# Single swaps in a minibinder against an actinomycete acid phosphatase

Target acid phosphatase (possibly one domain of the protein): MTSTTRTTLLAVIALAGIALPAQAARADDALPSHQQWLSDVAAVMQDGPAYLDDRKARGGDKLAIVLDIDNTALQTHYDPGKATPPVLEFARHAKSKGFSVLFASYRPEAESARRAVSSAGYPVDGMCVRSVGDSGKAATKQRCRRRYTEQGYTITANVGNRPTDLEGGNYEKGYKLPDYDGRLS

Starting minibinder, 88 residues: MTEEEKEIRKQNKEFLDNLTDEDFLKLGDYLKEQGVEGAPTDAEFYDEMYEVLKKLFPTFGTDEVYELYFQFVEFLKENGLWSNFVLE

The two are predicted to dock like this:
């Protein structure tokens, strides 16, 4: 039964003539439940509103936050297309205090990305996505933060779930969301 | 990441690193068979292709789908084939 199903799937892919990647089984019990993930995210973001209030009180011009999209702003694995509530709350608080809400994403298409986060309820003051010449995820994120600072933004909080989202600095405070050693992607 | 998951990511990376022009042509034929052609905008094409690729490559995470999309679009543009998939 399972052998017949696997053979049929492989035959369809082979008929298309595309070289097949490995068909290894995923280790589903390696990821936490949806509710545990949301709890873990909330714990990381717990001090966010207070940080924004304190940071705003210190002054400065053109204050901004930068958000990653997949499994950060959006629940891409657990509830595709839906906002991650603690991150949405953080972004709305930032906007209410006059911060710009900016995005940096490895997604390859900017207008689709903008629609996705806007439809999920985010204010969107800037969108930066993967471009030709980026050598990888860290390079994309670093280029995006550099372009925002060249536009005059002060990047206060930078929020992402992958180590590459925080690599290279150019922000005042990092919020690292859980990726469970890379299993969440 | 488990050792099994690390091996999946490695094998998928090797697959993506070794795609050829012939592979991209076959992918294009497959997408057309699935009804992915004549999109009014880049964003509509991306949305349609994303859904097909997720189904075609069940071990791909989102980053691997993004990589395949990026390589394929660059191939189409470099070879004058983009207009076959996007009207604008």
């Amino acid at each position: 039964m399972t052998s017949t199903t696997r053979t049929t799937l492989l035959a369809v892919i082979a008929l298309a003539g595309i070289a097949l990647p490995a068909q290894a089984a995923r280790a589903d019990d390696a990821l936490p439940s949806h509710q545990q993930w949301l709890s873990d995210v909330a714990a990381v973001m717990q001090d966010g509103p207070a940080y924004l209030d304190d940071r705003k009180a210190r002054g400065g011009d053109k204050l901004a936050i930068v958000l990653d999209i997949d499994n950060t702003a959006l629940q891409t694995h657990y509830d595709p297309g839906k906002a991650t509530p603690p991150v949405l709350e953080f972004a709305r608080h930032a906007k209410s205090k006059g911060f710009s809400v900016l995005f940096a994403s490895y997604r390859p298409e900017a207008e689709s990305a903008r629609r996705a986060v806007s439809s999920a309820g985010y204010p969107v003051d800037g969108m930066c996505v993967r471009s030709v010449g980026d050598s990888g995820k860290a390079a994309t994120k670093q280029r995006c933060r550099r372009r925002y600072t060249e536009q005059g933004y002060t990047i206060t909080a930078n929020v992402g779930n992958r180590p590459t989202d925080l690599e290279g600095g150019n922000y005042e405070k990092g919020y690292k969301l859980p990726d469970y050693d890379g299993r969440l992607s | 990441m488990t050792e099994e998951e690390k091996e999946i990511r490695k094998q998928n990376k090797e697959f993506l690193d070794n795609l050829t022009d012939e592979d991209f042509l076959k992918l294009g034929d497959y997408l057309k068979e699935q009804g992915v052609e004549g999109a009014p905008t880049d964003a509509e094409f991306y949305d349609e292709m994303y859904e097909v690729l997720k189904k075609l490559f069940p071990t791909f995470g989102t980053d691997e789908v993004y990589e395949l999309y990026f390589q394929f679009v660059e191939f189409l543009k470099e070879n004058g084939l983009w207009s076959n998939f996007v009207l604008e």

The site centred on the target's Arg107 to Arg115 stretch and its Arg130 to Val132 loop, with Asp70, Lys137 and the C-terminal tail also involved. The binder faced it mainly with helices 3 and 4. Every structure and outcome here was computed rather than measured, so treat the effects on binding as informed guesses.

## Trial 1: Pro58Tyr

Relative to the starting design, Pro58Tyr was predicted to bind far worse. This loop proline had only grazed the target's Gln23 and Arg26, and the tyrosine variant could not be placed reliably. With so little contact to lose, proline's value may have lain in shaping the binder's loop, and it stayed.

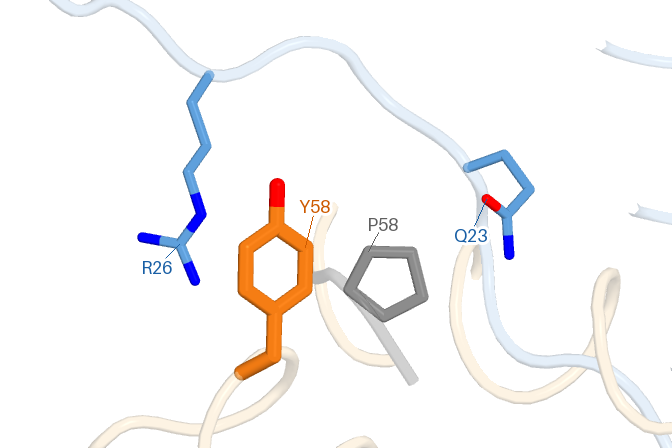
Pro58Tyr laid onto the earlier pose, with the old side chain in gray, the new one in orange and the target's Gln23 and Arg26 in blue. Only one of the repeated predictions is pictured each time, with dashes for its possible hydrogen bonds; the text follows the consensus of the predictions, so the two can differ.

## Trial 2: Arg9Trp

The computed outcome of Arg9Trp was essentially no change in binding. Neither side chain held a consistent contact with the target from this helix 1 position. The binder shifted and its Thr62 gained a hydrogen bond to the target's Ser185, but with no net benefit, the swap was dropped.

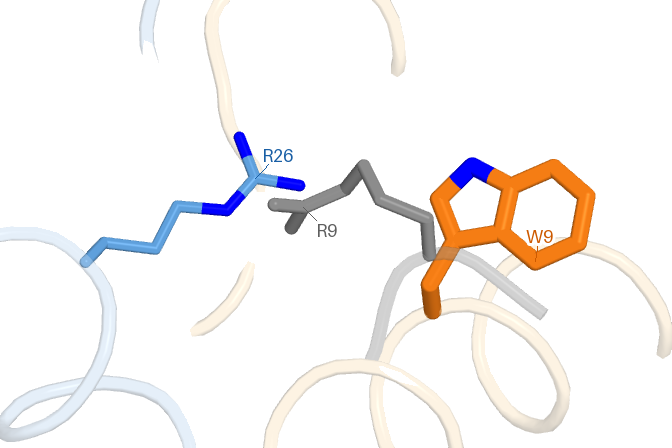
Arg9Trp, shown with the target's Arg26.

## Trial 3: Gly61Asn

Once the binder took on Gly61Asn, its predicted engagement was enhanced. The loop glycine had just brushed the target's Arg26, whereas asparagine rested against the target's last residue, Ser185. Either the added contact or a less flexible loop could explain the gain. This became the best design so far.

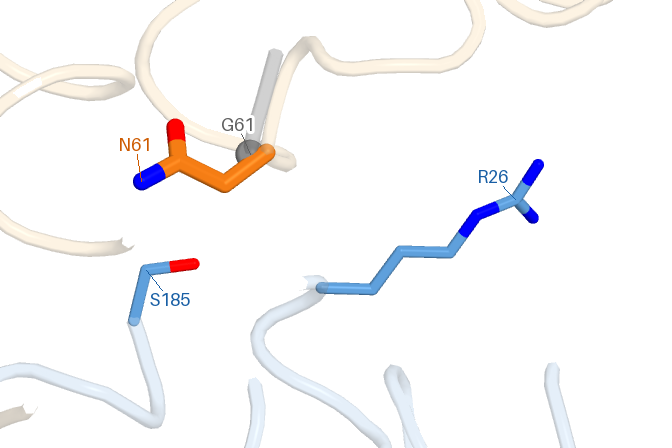
Gly61Asn with the target's Arg26 and Ser185.

## Trial 4: Asp47Met

Compared with the best design so far, Asp47Met was expected to bind worse. From helix 3, aspartate had hydrogen-bonded to the target's Ser112 and formed a salt bridge with its Arg115. Methionine has no carboxylate to supply either, which may be why no dependable pose emerged. Aspartate was kept.

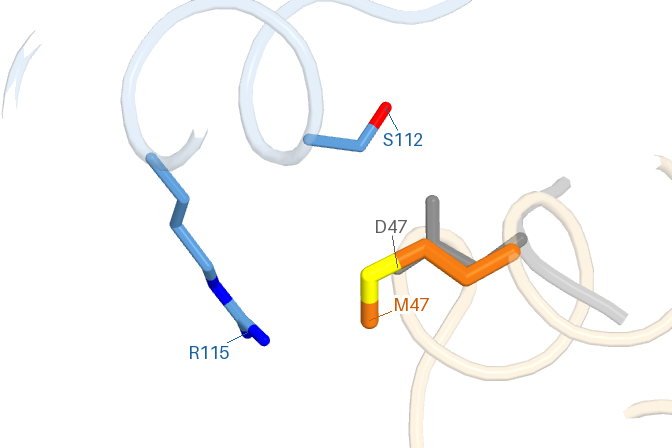
Asp47Met with the target's Ser112 and Arg115.

## Trial 5: Glu33Ser

The modelled effect of Glu33Ser on binding was negligible. Glutamate in helix 2 had skimmed the target's Thr7, and serine found no lasting partner. The binder's Met1 and Glu5 also lost their packing against the target's Gly182 and Arg183, suggesting those contacts mattered little. The swap was not carried forward.

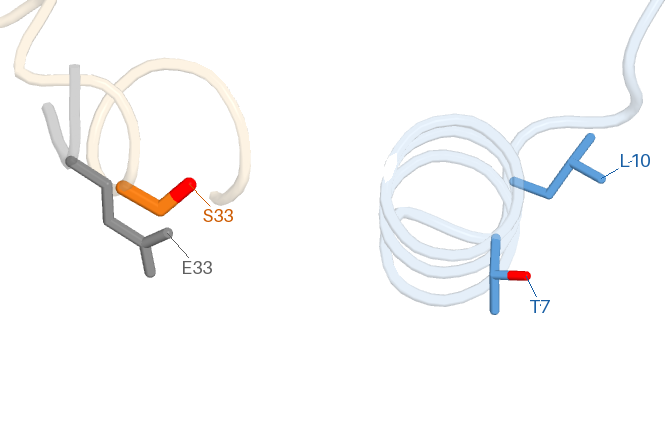
Glu33Ser with the target's Thr7 and Leu10.

## Trial 6: Ala43Glu

With Ala43Glu in place, predicted engagement was impaired. Alanine in helix 3 had sat against the target's Glu111 and Ser112. Glutamate kept those neighbours and added packing and a salt bridge with the target's Arg115. However, the binder moved, and its Met1, Glu5 and Phe15 lost contacts. Extra bulk, or a negative charge beside the target's Glu111, may have outweighed the new bridge, so alanine stayed.

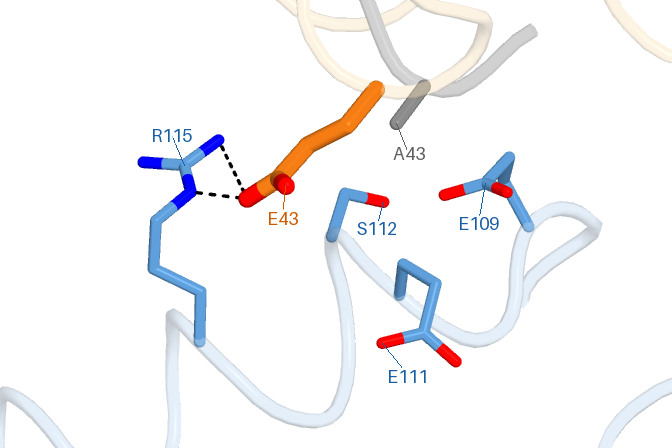
Ala43Glu with the target's Glu109, Glu111, Ser112 and Arg115.

## Trial 7: Tyr66Lys

Against the best design so far, Tyr66Lys was predicted to bind far worse. This helix 4 tyrosine had hydrogen-bonded to the target's Asp70 and Arg107 while lying against both and Pro108. The lysine variant had no trustworthy pose and was dropped. A flexible cation presumably could not replace the ring and hydroxyl, particularly beside an arginine.

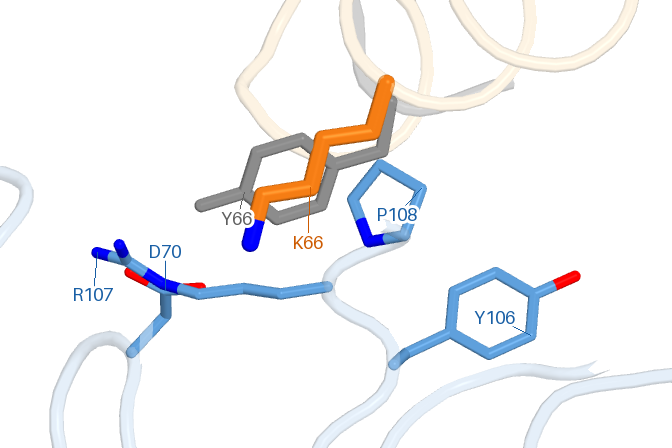
Tyr66Lys laid onto the earlier pose, with the target's Asp70, Tyr106, Arg107 and Pro108.

## Trial 8: Glu67Gly

The outcome of Glu67Gly was a large loss in computed binding. Glutamate had formed a salt bridge with the target's Arg130, and with glycine the binder's placement became uncertain. Losing that pairing was a likely cause, and glycine may also have loosened helix 4. Glutamate remained.

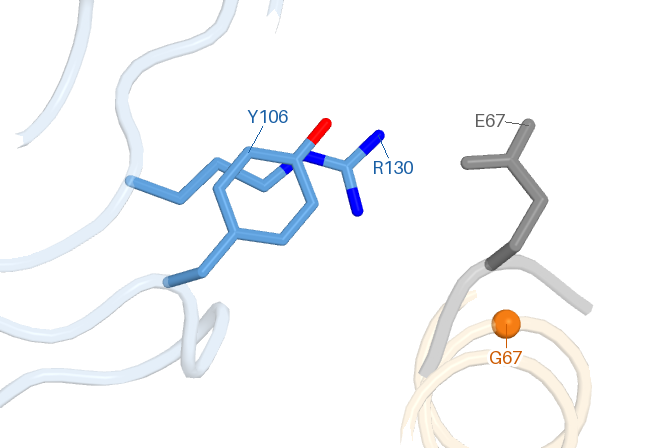
Glu67Gly with the target's Tyr106 and Arg130.

## Trial 9: Tyr69Gln

When the binder took on Tyr69Gln, its modelled engagement improved. Both side chains leaned on the target's Pro108 from helix 4. The pose changed, bringing the binder's Tyr30 against the target's Ala16 and taking the binder's Tyr46 off the target's Ser112. These contacts did not clearly explain the gain. Gln69 joined Asn61 in the best design so far.

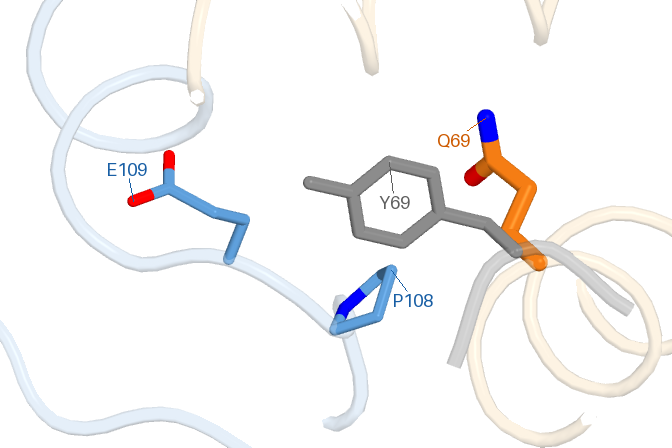
Tyr69Gln with the target's Pro108 and Glu109.

## Trial 10: Glu67Trp

Relative to that updated design, Glu67Trp was expected to bind far worse. Tryptophan lay against the target's Arg130 but could not form glutamate's salt bridge. The binder also shifted, and its Tyr30 left the target's Ala16. Together with the glycine result, this suggested that the position needed its negative charge, and glutamate was retained.

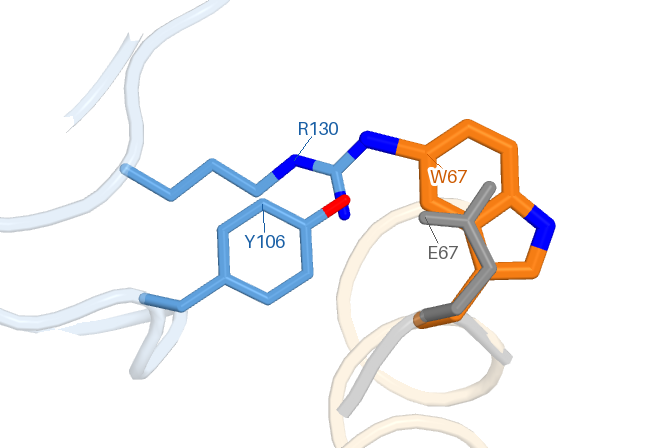
Glu67Trp with the target's Tyr106 and Arg130.

## Trial 11: Phe70Tyr

The predicted result of Phe70Tyr was a loss of binding. Phenylalanine in helix 4 had nestled against the target's Pro108, Arg130, Ser131 and Val132, and tyrosine kept all but Ser131. As the pose moved, the binder's Gln11 and Phe15 gained contacts while its Tyr30 and Gln69 lost theirs. The added hydroxyl perhaps fitted this patch poorly, and the swap was dropped.

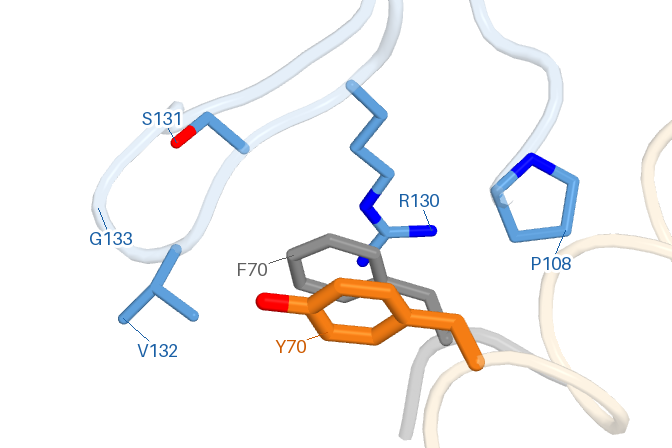
Phe70Tyr with the target's Pro108 and Arg130 through Gly133.

## Trial 12: Phe70Leu

With Phe70Leu, computed engagement was severely impaired. Leucine still reached the target's Pro108, Arg130 and Val132 but missed Ser131, and the binder's Tyr30 and Gln69 again lost their packing. Hydrophobicity alone was apparently insufficient, since a branched side chain lacks the broad face of a ring. Phenylalanine stayed.

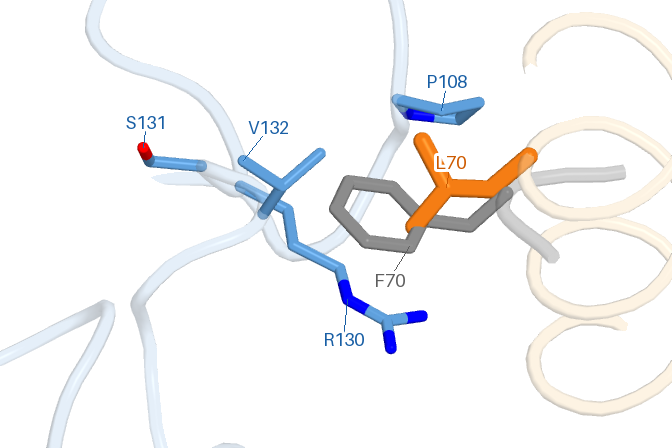
Phe70Leu with the target's Pro108, Arg130, Ser131 and Val132.

## Trial 13: Asn61Ser

Next to the best design so far, Asn61Ser was predicted to bind about the same. By now asparagine made only glancing contact with the target's Ser185, as did serine. In a shifted pose, the binder's Glu33 gained a salt bridge to the target's Arg6, while the binder's Tyr30 lost its contact. Either small polar residue seemed adequate, and asparagine was kept.

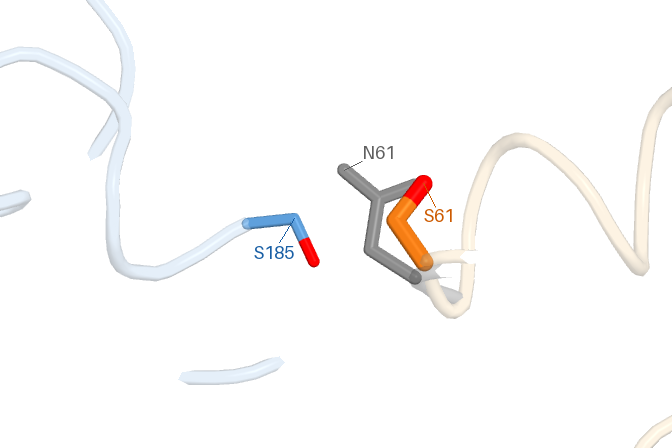
Asn61Ser with the target's Ser185.

## Trial 14: Phe70Asp

The outcome of Phe70Asp was a steep fall in modelled binding. Aspartate touched the target's Arg130 and formed a salt bridge with it, but gave up the ring's contacts with Pro108, Ser131 and Val132. The binder moved, its Asp63 meeting the target's Tyr106 and its Tyr30 losing contact. The charge pair apparently could not repay the lost packing, so the swap was discarded.

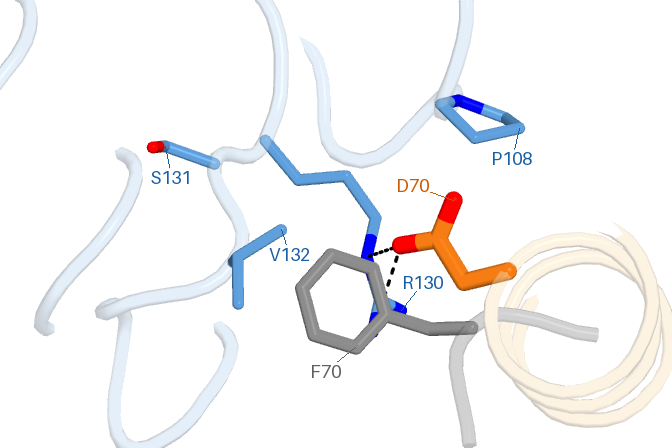
Phe70Asp with the target's Pro108, Arg130, Ser131 and Val132.

## Trial 15: Thr62His

Once the binder carried Thr62His, its predicted engagement was greatly enhanced. Threonine, at the start of helix 4, had rested only on the target's Thr76, whereas histidine also reached the target's Asp70 and Ser185. The pose adjusted, with the binder's Met1 meeting the target's Arg183 and the binder's Tyr30 and Asp63 losing packing. The larger, polar ring plausibly spanned a gap that threonine could not. The swap was carried forward.

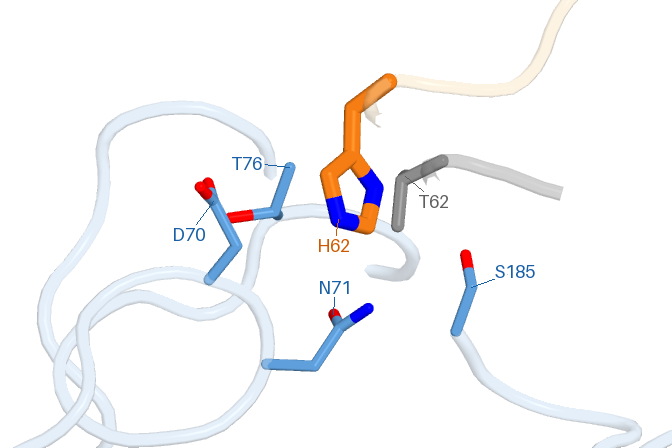
Thr62His with the target's Asp70, Asn71, Thr76 and Ser185.

## Trial 16: Phe70Gln

Relative to the best design so far, Phe70Gln was computed to bind far worse. Glutamine contacted and hydrogen-bonded to the target's Arg130 but left the rest of phenylalanine's patch uncovered. The binder shifted, and its Asp63 regained packing with the target's Lys137. As with aspartate, a polar interaction seemed a poor trade for the ring, which stayed.

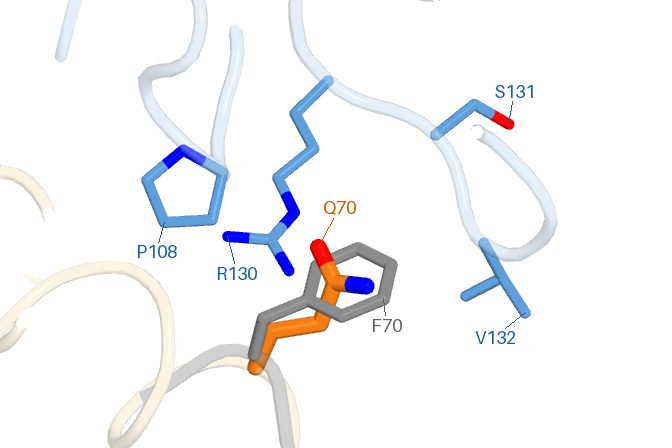
Phe70Gln with the target's Pro108, Arg130, Ser131 and Val132.

## Trial 17: Lys26Tyr

The expected outcome of Lys26Tyr was no real change in binding. Neither residue engaged the target consistently from helix 2, although the pose moved and the binder's Phe15 met the target's Leu9. The swap was not kept.

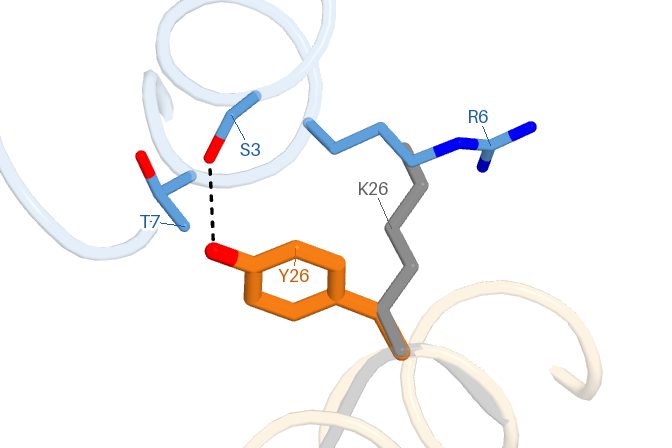
Lys26Tyr, with the old binder laid onto the new pose and the target's Ser3, Arg6 and Thr7 shown.

## The final design and what this target wants

The overall best came from trial 15 and combined Gly61Asn, Thr62His and Tyr69Gln. It was predicted to bind far better than the start, with a confidently modelled interface.

Final sequence: MTEEEKEIRKQNKEFLDNLTDEDFLKLGDYLKEQGVEGAPTDAEFYDEMYEVLKKLFPTFNHDEVYELQFQFVEFLKENGLWSNFVLE

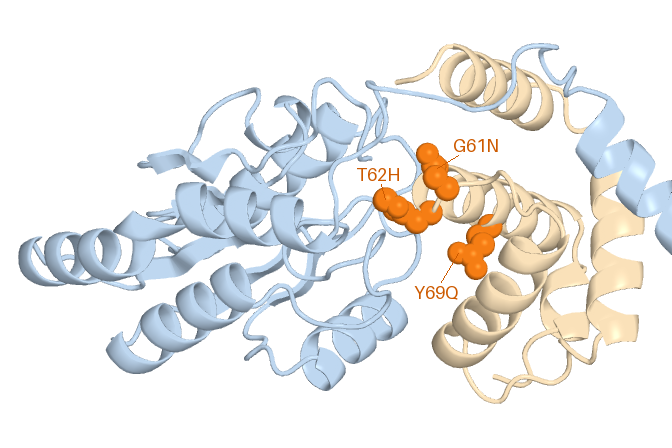
The whole final complex, with the target in pale blue, the binder in pale orange and side chains that differ from the start as orange spheres.

The predictions favored an interface carried by the binder's helix 4. That meant His62 reaching the target's Asp70, Thr76 and Ser185, and Tyr66 offering a ring and hydroxyl to the target's Asp70, Arg107 and Pro108. It also meant an acidic Glu67 opposite the target's Arg130, and the plain aromatic ring of Phe70 across the target's Pro108 and Arg130 to Val132 loop.

On the binder's helix 3, they favored a small Ala43, plus Asp47 paired with the target's Ser112 and Arg115. Elsewhere in the binder, they preferred proline at 58, a small polar residue at 61 and glutamine over tyrosine at 69. The swaps tried at 9, 26 and 33 made little difference.

The predictions argued against removing the binder's charges at 47 and 67, replacing its rings at 66 and 70, or even adding a hydroxyl at 70. New salt bridges deserved caution too, since those made from positions 43 and 70 both came with weaker predicted binding.